# Tuning an antibody Fv against a bacterial GxxExxY protein

Target, a bacterial GxxExxY protein: MLESVYEEALAWELSEAGLRVERQKAVPILYKENVLATPLKLDLLLNGLVIVECKATSKYNDIFAAQCLTYLRLINLKLGIVVNFGERMVKDGFHRVVNGL

Starting Fv, with heavy (HC) and light (LC) chains each numbered sequentially: VH: DVQLQESGPSLVKPSQTLSLTCSVTGDSISSDDWSWIRKFPGNRLEYMGYVNYFGHGHYNPSLKSRISITRDTSKNQYYLDLNSVTTEDTATYYCANGGLEYWGQGTLVTVSA VL: DIVLTQSPATLSVTPGNSVSLSCRASQSISNFLHWYQQKSHESPRLLIKYIFVRESGIPSRFRGRGRGTRFRLSINSVETEDFGMYFCQQSHGASDTFGGGTKLEIK

The predicted pose of the binder on its target:
């Protein structure tokens, strides 16, 4: 099953629940008042506040959380969620990532 | 290139529903989110809300009880309905895409008895 | 809601001089601050997204800067075509808001 199918289904449900959902959001990276050439591409951005990164792998990898934390720091957001659709139980696929606390 | 055009009445009586249409050309409305913004006399801008990629409406809380934003992908149009208008709703109404990159020309709507 | 306060309300400048317009947010809005220009009888035009990323076709004399709650739009060597209204806008949180605007006019 493609990650994009799972991502779209999640986006639909979150939007129906009333959240502002932006998909495949390109956000410029700001470094020392310069724009780096390659923007961040976020799978989902919720209410302009929460990053959601979608994976469809059989095994969660801690690098996903480290990567999400890097994104949060680069664009100064506090909360991210890594969702792995490859997990057996839906709840087991959700991994919170917190920046700065 | 994407172009947007507002249409609808220029005069609406108090307590009526203000209904506007935005016609979009140069792209399919099913591929983006679509917004309504208004500019009051005195140059204050207010973001009213949008209809998203899935057809779900999301609204400014200050308008939530009165506003509906919907779309018709077969006509490539989306709509604003604002209920129970008062003279304070007199403004220039703009349609725009979700990123506010492309704007219509704006249409002045006056609410007057 | 997040309130954006722009100052000054009016800024008079002689073409060729440089100006700086201020936008202050009531709380941190991360990088989600954008700038628009609106000339008389025209629709708003997006100039800069995410504090300082110029949109395609926007002259390099327009520069944004800031962080957190304090943001500025600079216009180096103002040209006659630059006169008009300037608005900041934030897209942080559930609903966008706009600043009250700064009118840039000829001195």

All structures and outcomes here are computed from predicted models of the interface, not measured.

## 1. LC V53A

LC V53, in CDR-L2, rests against target P28, and the swap trims it to alanine. Predicted binding is about the same, so the starting design remains the current lead.

Alanine still reaches target P28, which suggests that valine's extra methyl groups add little. Nearby, LC N31 shifts from target L30 to I75, and LC F52 from target E33 to I29.

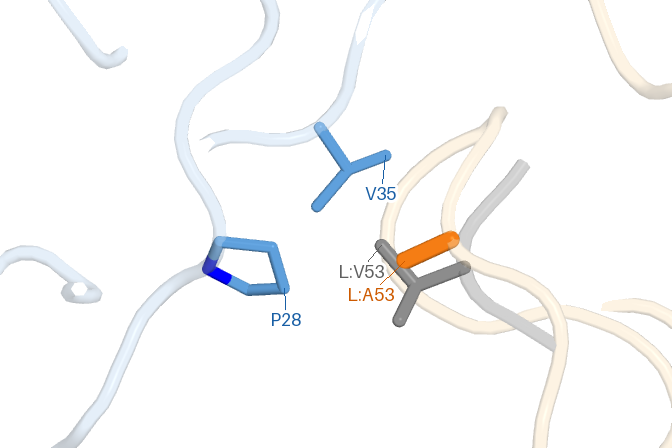
LC V53A beside target P28 and V35, with the old side chain in gray, the new one in orange and target residues in blue. Here and below, any dashes link polar atoms that lie close in one sampled model; a bond that most other predictions lack is treated as absent in the text.

## 2. LC S91D

LC S91, in CDR-L3, only grazes target R20 and G48. With aspartate here, the mutant is predicted to bind more tightly and becomes the current lead.

LC D91 makes a backbone hydrogen bond to target R20, while LC Y50 loses its hydrogen bond to target K25. The new bond, perhaps helped by a negative charge near the arginine, seems to outweigh that loss.

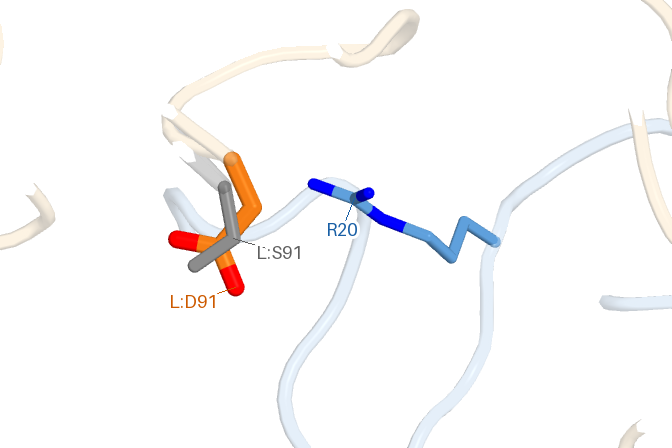
LC S91D with target R20.

## 3. LC F52R

LC F52 lies against a target loop, touching L30, E33, N34 and V35. Swapping it for arginine tightens predicted binding, and the swap is carried forward.

LC R52 still leans on target L30 and E33 and adds hydrogen bonds to the backbone of K32 and N34. Arginine probably suits this loop because its long stem packs while its tip donates hydrogen bonds, as phenylalanine cannot. Elsewhere, LC I51 meets target L30 and HC H56 bonds to target W12.

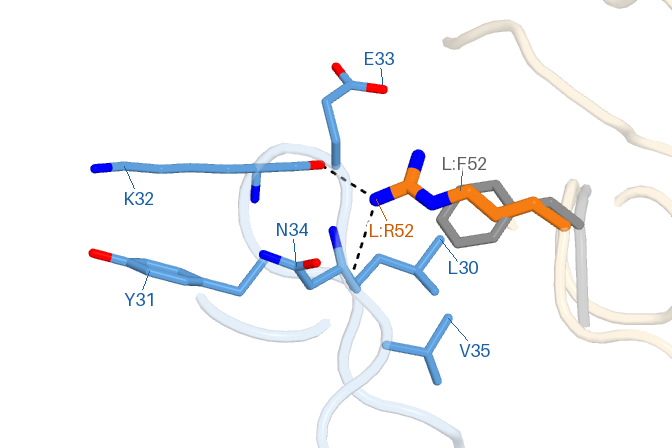
LC F52R with the target loop from L30 to V35.

## 4. LC V53A

The alanine swap returns, now next to LC R52, where LC V53 touches target P28 and V35. The mutant is predicted to bind about as tightly as the current lead, which stays.

Alanine keeps both contacts, so a small side chain appears sufficient. LC S30 gains a hydrogen bond to target N76, while LC K49 comes close to the similarly charged target K25.

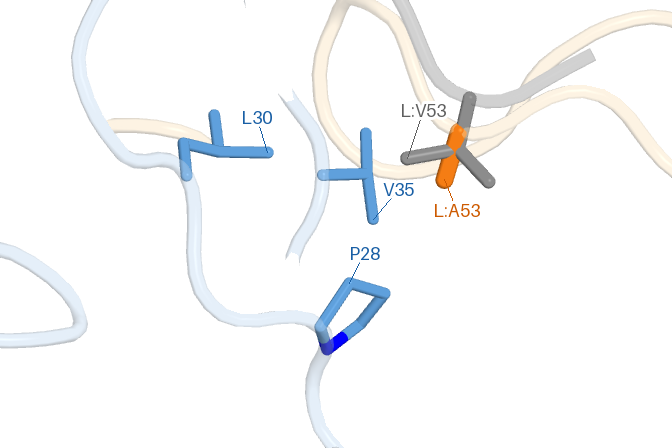
LC V53A with target P28, L30 and V35.

## 5. LC S30F, LC N31D and LC V53P

In the current lead, LC S30 hydrogen-bonds to the backbone of target N76, LC N31 touches target L30, and LC V53 touches target P28 and V35. They become phenylalanine, aspartate and proline, respectively. This mutant is predicted to bind far more weakly and is dropped.

The model cannot place the binder reliably, so there are no new contacts to read. Bulk at a small polar site, charge beside a leucine, or a backbone constrained by proline could each be responsible.

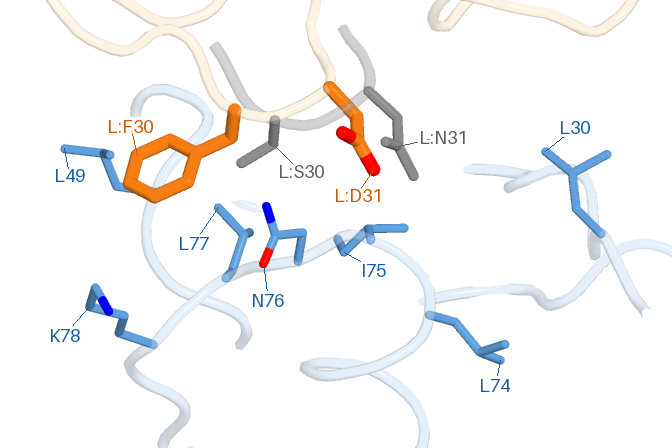
LC S30F and LC N31D with target residues including L30, I75, N76 and L77.

## 6. LC A94Q

LC A94, which just brushes target R20 and N47, is lengthened to glutamine. Predicted binding hardly moves, and the swap is not kept.

Glutamine makes only glancing contact with target N47. This position seems to sit at the rim, where a longer polar side chain finds no partner.

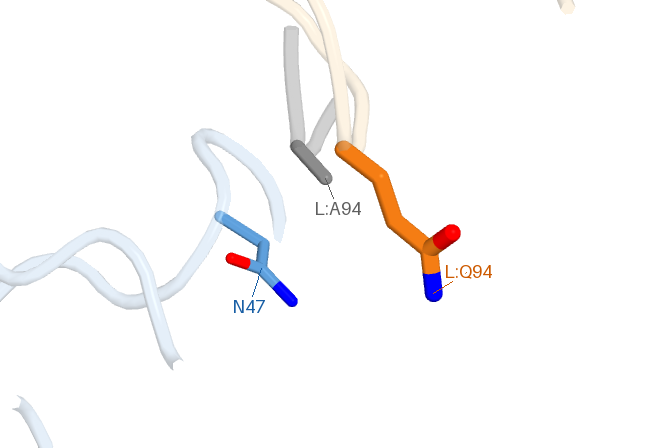
LC A94Q with target N47.

## 7. LC N31Y

Tyrosine replaces LC N31, a CDR-L1 residue that sits against target L30. The mutant is predicted to bind about as well as the current lead and does not displace it.

The ring spreads over target V27, P28, L30 and I75, with a hydrogen bond to the P28 backbone. However, LC F32 trades target L45 for V27, LC Y50 loses target V27, and HC H56 loses its bond to target W12. The new contacts may simply be offset by these losses.

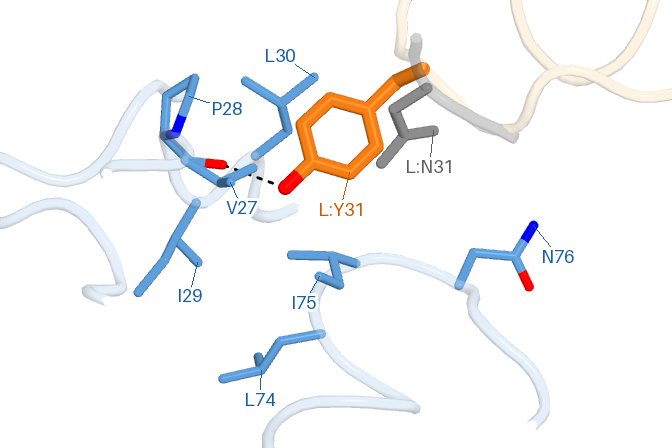
LC N31Y with target residues including V27, P28, L30 and I75.

## 8. HC H56R

HC H56, in CDR-H2, both touches and hydrogen-bonds to W12, S15 and E16 on a target helix. Arginine in its place leaves predicted binding essentially level, so histidine stays.

HC R56 forms a salt bridge with target E16 and bonds to the backbone of S15 and E16, but gives up W12. The bond from LC D91 to target R20 also disappears. The exchange looks roughly even.

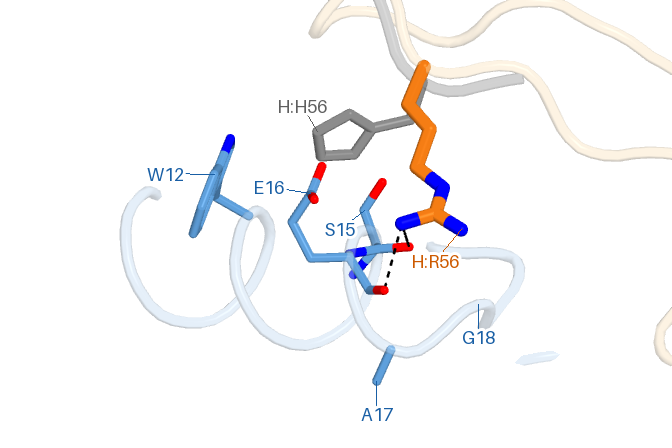
HC H56R with target residues including W12, S15 and E16.

## 9. HC Y50R

HC Y50 lies against target R20 and is swapped for arginine. There is no appreciable change in predicted binding, and the current lead stands.

The packing gives way to positive charges sitting close together, and HC H56 loses its bond to target W12. Both changes look unfavorable, so the contacts do not explain this tolerance.

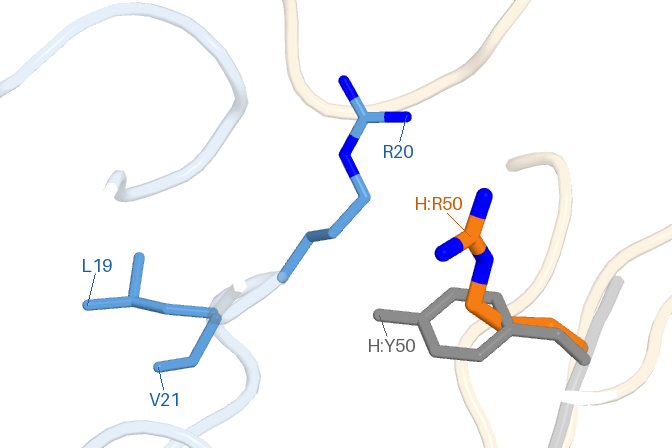
HC Y50R with target L19, R20 and V21.

## 10. LC D96F

LC D96, in CDR-L3, forms a salt bridge with target R20. The phenylalanine mutant is predicted to bind more tightly and takes over as the current lead.

LC F96 rests against target R20 with no charge pairing. Stripping water from a carboxylate is costly, and a salt bridge does not always repay that cost. With LC D91 already near this arginine, the benefit may come mainly from removing the aspartate.

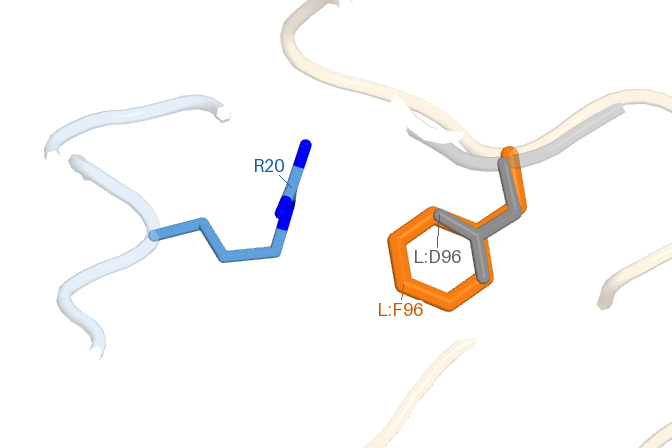
LC D96F with target R20.

## 11. HC F54L, LC S30R and LC Y50I

HC F54 covers target E8, A11 and W12. LC S30 bonds to the backbone of target I75 and N76, and LC Y50 bonds to target K25 while touching V27 and P28. With leucine, arginine and isoleucine in these respective places, predicted binding is far weaker, and the mutant is discarded.

No trustworthy model of the complex emerges. Losing the aromatic surfaces or crowding the serine site could be to blame, but the effects cannot be separated.

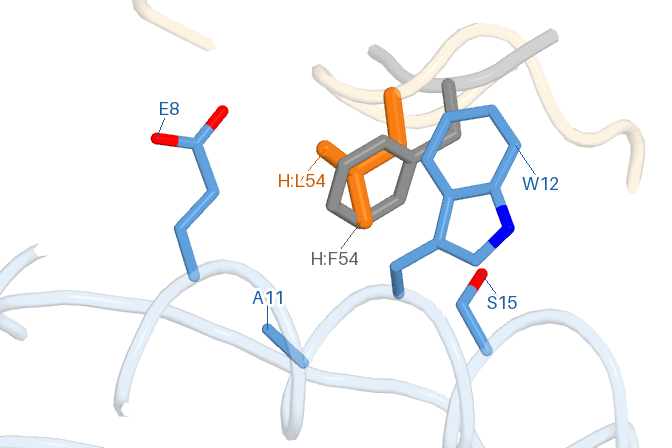
HC F54L with target E8, A11, W12 and S15.

## 12. LC V53A

LC V53 still touches target P28 and V35 when alanine is tried in the current lead, which now carries LC F96. Predicted binding is again about equal, and valine remains.

Alanine holds the same contacts, and LC F32 picks up target G48. Valine's branching appears dispensable in this background too.

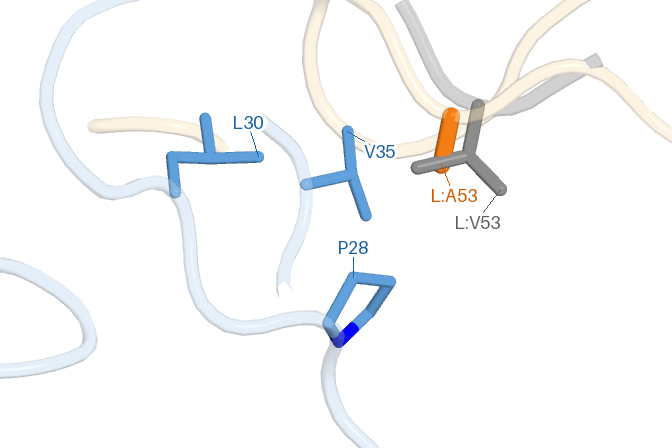
LC V53A beside target P28, L30 and V35.

## 13. HC D33M, HC Y53E and LC V53A

HC D33, in CDR-H1, has no consistent target contact and becomes methionine. HC Y53 leans on target R23 and becomes glutamate, while LC V53, against target P28 and V35, becomes alanine. The mutant is predicted to bind more tightly, and all three swaps enter the current lead.

HC M33 reaches target R20 and E22, whose side-chain stems can accommodate a flexible nonpolar partner. HC E53 forms a salt bridge with target R23, and LC A53 keeps valine's contacts. Because LC V53A alone makes no predicted difference, the gain probably comes from one or both HC swaps.

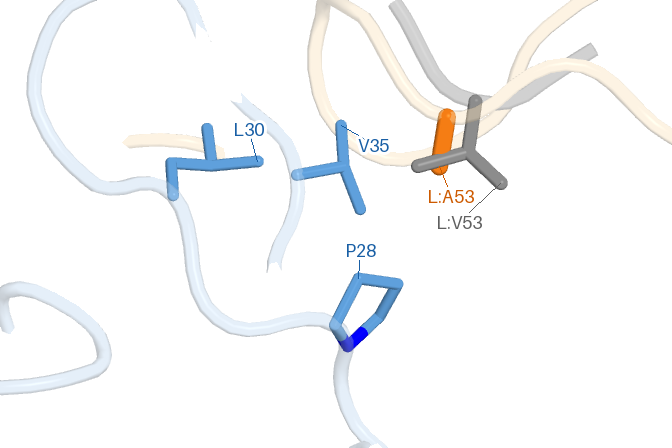
LC V53A shown with target P28, L30 and V35.

## 14. HC H58L

HC H58 hydrogen-bonds to the backbone of target S15 and touches S15, G18 and L19. The leucine mutant is predicted to bind about equally well and is not adopted.

Leucine keeps target G18 and L19, but both it and HC F54 lose S15. The histidine's hydrogen bond apparently contributes little on balance.

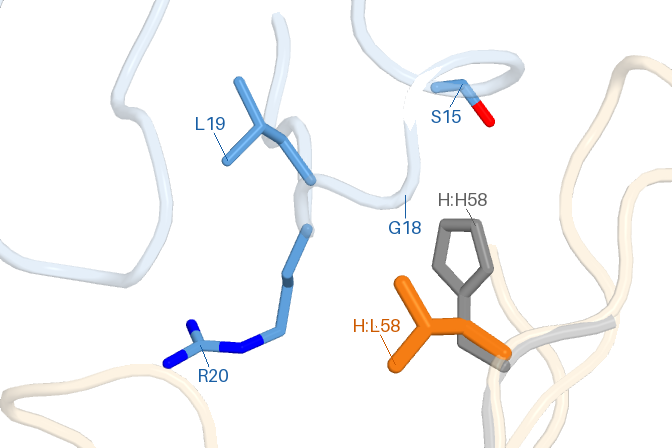
HC H58L with target S15, G18, L19 and R20.

## 15. HC F54V, LC F32W and LC R52Q

HC F54 spans target E8, A11, W12 and S15, and LC F32 sits on target L45, G48 and L77. LC R52 touches target L30 and E33 and bonds to the K32 backbone. Swapping them for valine, tryptophan and glutamine, respectively, weakens predicted binding, so the current lead holds.

HC V54 contacts target W12, S15 and E16 but misses E8 and A11. LC W32 adds target V27 and I75, and LC Q52 moves its backbone bond to target E33. The salt bridge from HC E53 to target R23 is lost, as is the hold of HC H56 on target S15. A loosened CDR-H2 is a plausible cause, though no single swap can be blamed.

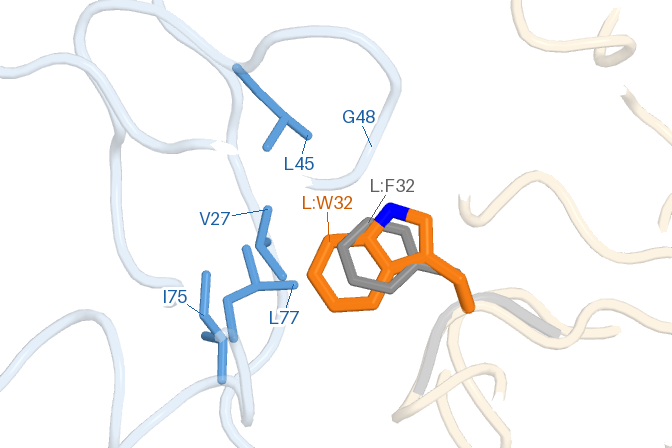
LC F32W with target V27, L45, G48, I75 and L77.

## 16. LC F32R

LC F32, on target L45, G48 and L77, is now swapped alone for arginine. This mutant is predicted to bind far more weakly and is set aside.

LC R32 touches target G48 and bonds to its backbone, but leaves the leucines and brings a positive charge near target R20. LC S30 also loses its bonds to target N76. Lost hydrophobic packing and charge repulsion probably overwhelm the gains, which include a salt bridge from LC R52 to target E33.

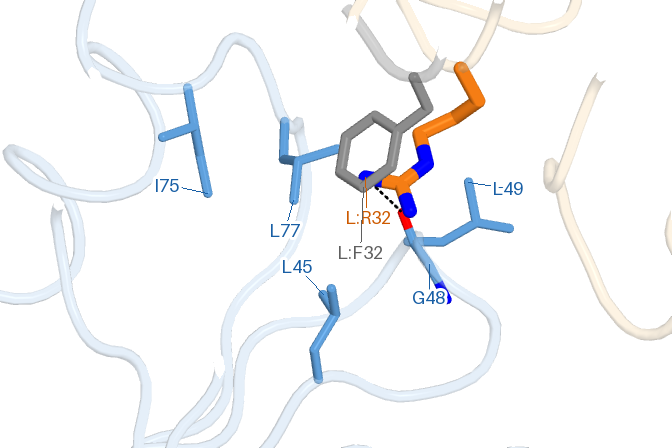
LC F32R with target L45, G48, L49, I75 and L77.

## 17. LC F96P

Proline replaces LC F96, whose ring lies against target R20. Predicted binding stays about where it was, and phenylalanine is retained.

Proline scarcely reaches target R20, so the ring's packing seems to matter little. This supports the idea that the earlier gain here comes from removing aspartate.

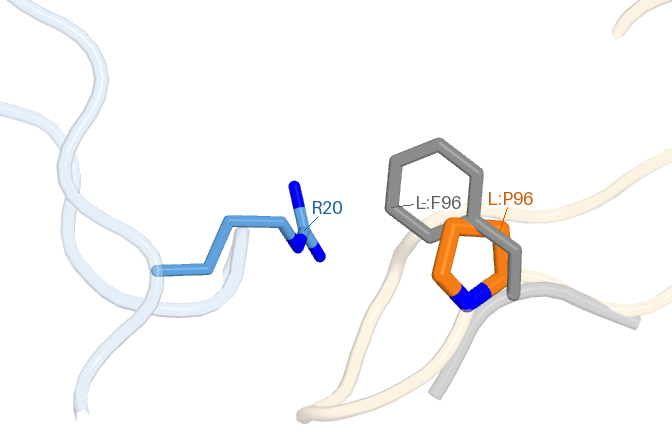
LC F96P with target R20.

## The best design and what the predictions favor

The best design is mutant 13, which carries HC D33M and Y53E together with LC F52R, V53A, S91D and D96F. It is predicted to bind far more tightly than the starting Fv, and its interface is modelled with confidence.

Final sequences: VH: DVQLQESGPSLVKPSQTLSLTCSVTGDSISSDMWSWIRKFPGNRLEYMGYVNEFGHGHYNPSLKSRISITRDTSKNQYYLDLNSVTTEDTATYYCANGGLEYWGQGTLVTVSA VL: DIVLTQSPATLSVTPGNSVSLSCRASQSISNFLHWYQQKSHESPRLLIKYIRARESGIPSRFRGRGRGTRFRLSINSVETEDFGMYFCQQDHGASFTFGGGTKLEIK

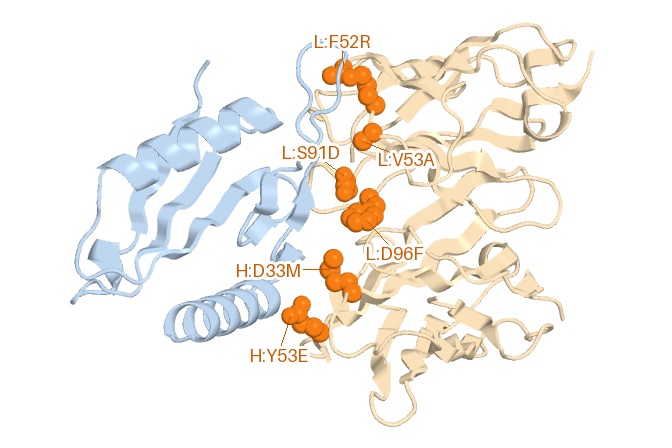
The whole final complex, with the target in pale blue, the binder in pale orange and side chains that differ from the start as orange spheres.

On the light chain, the predictions favor a hydrophobic ring at LC 32 over target L45 and L77, and arginine at LC 52 to bond with the backbone of the target loop around K32. Alanine is enough at LC 53. Near target R20, the placement of charge matters: aspartate is favored at LC 91, but an uncharged residue at LC 96.

On the heavy chain, the predictions favor methionine at HC 33 and glutamate at HC 53, tested only together, facing target R20, E22 and R23. HC N52, F54, H56 and H58 hold the target helix around W12 and S15, with arginine tolerated at HC 56 and leucine at HC 58.

The predictions argue most clearly against arginine at LC 32. They also suggest keeping the rings of HC F54 and LC Y50 and the small polar LC S30, although that evidence comes only from combined swaps. Extra contacts alone, as with LC N31Y or HC H56R, bring no predicted gain when existing ones are lost in exchange.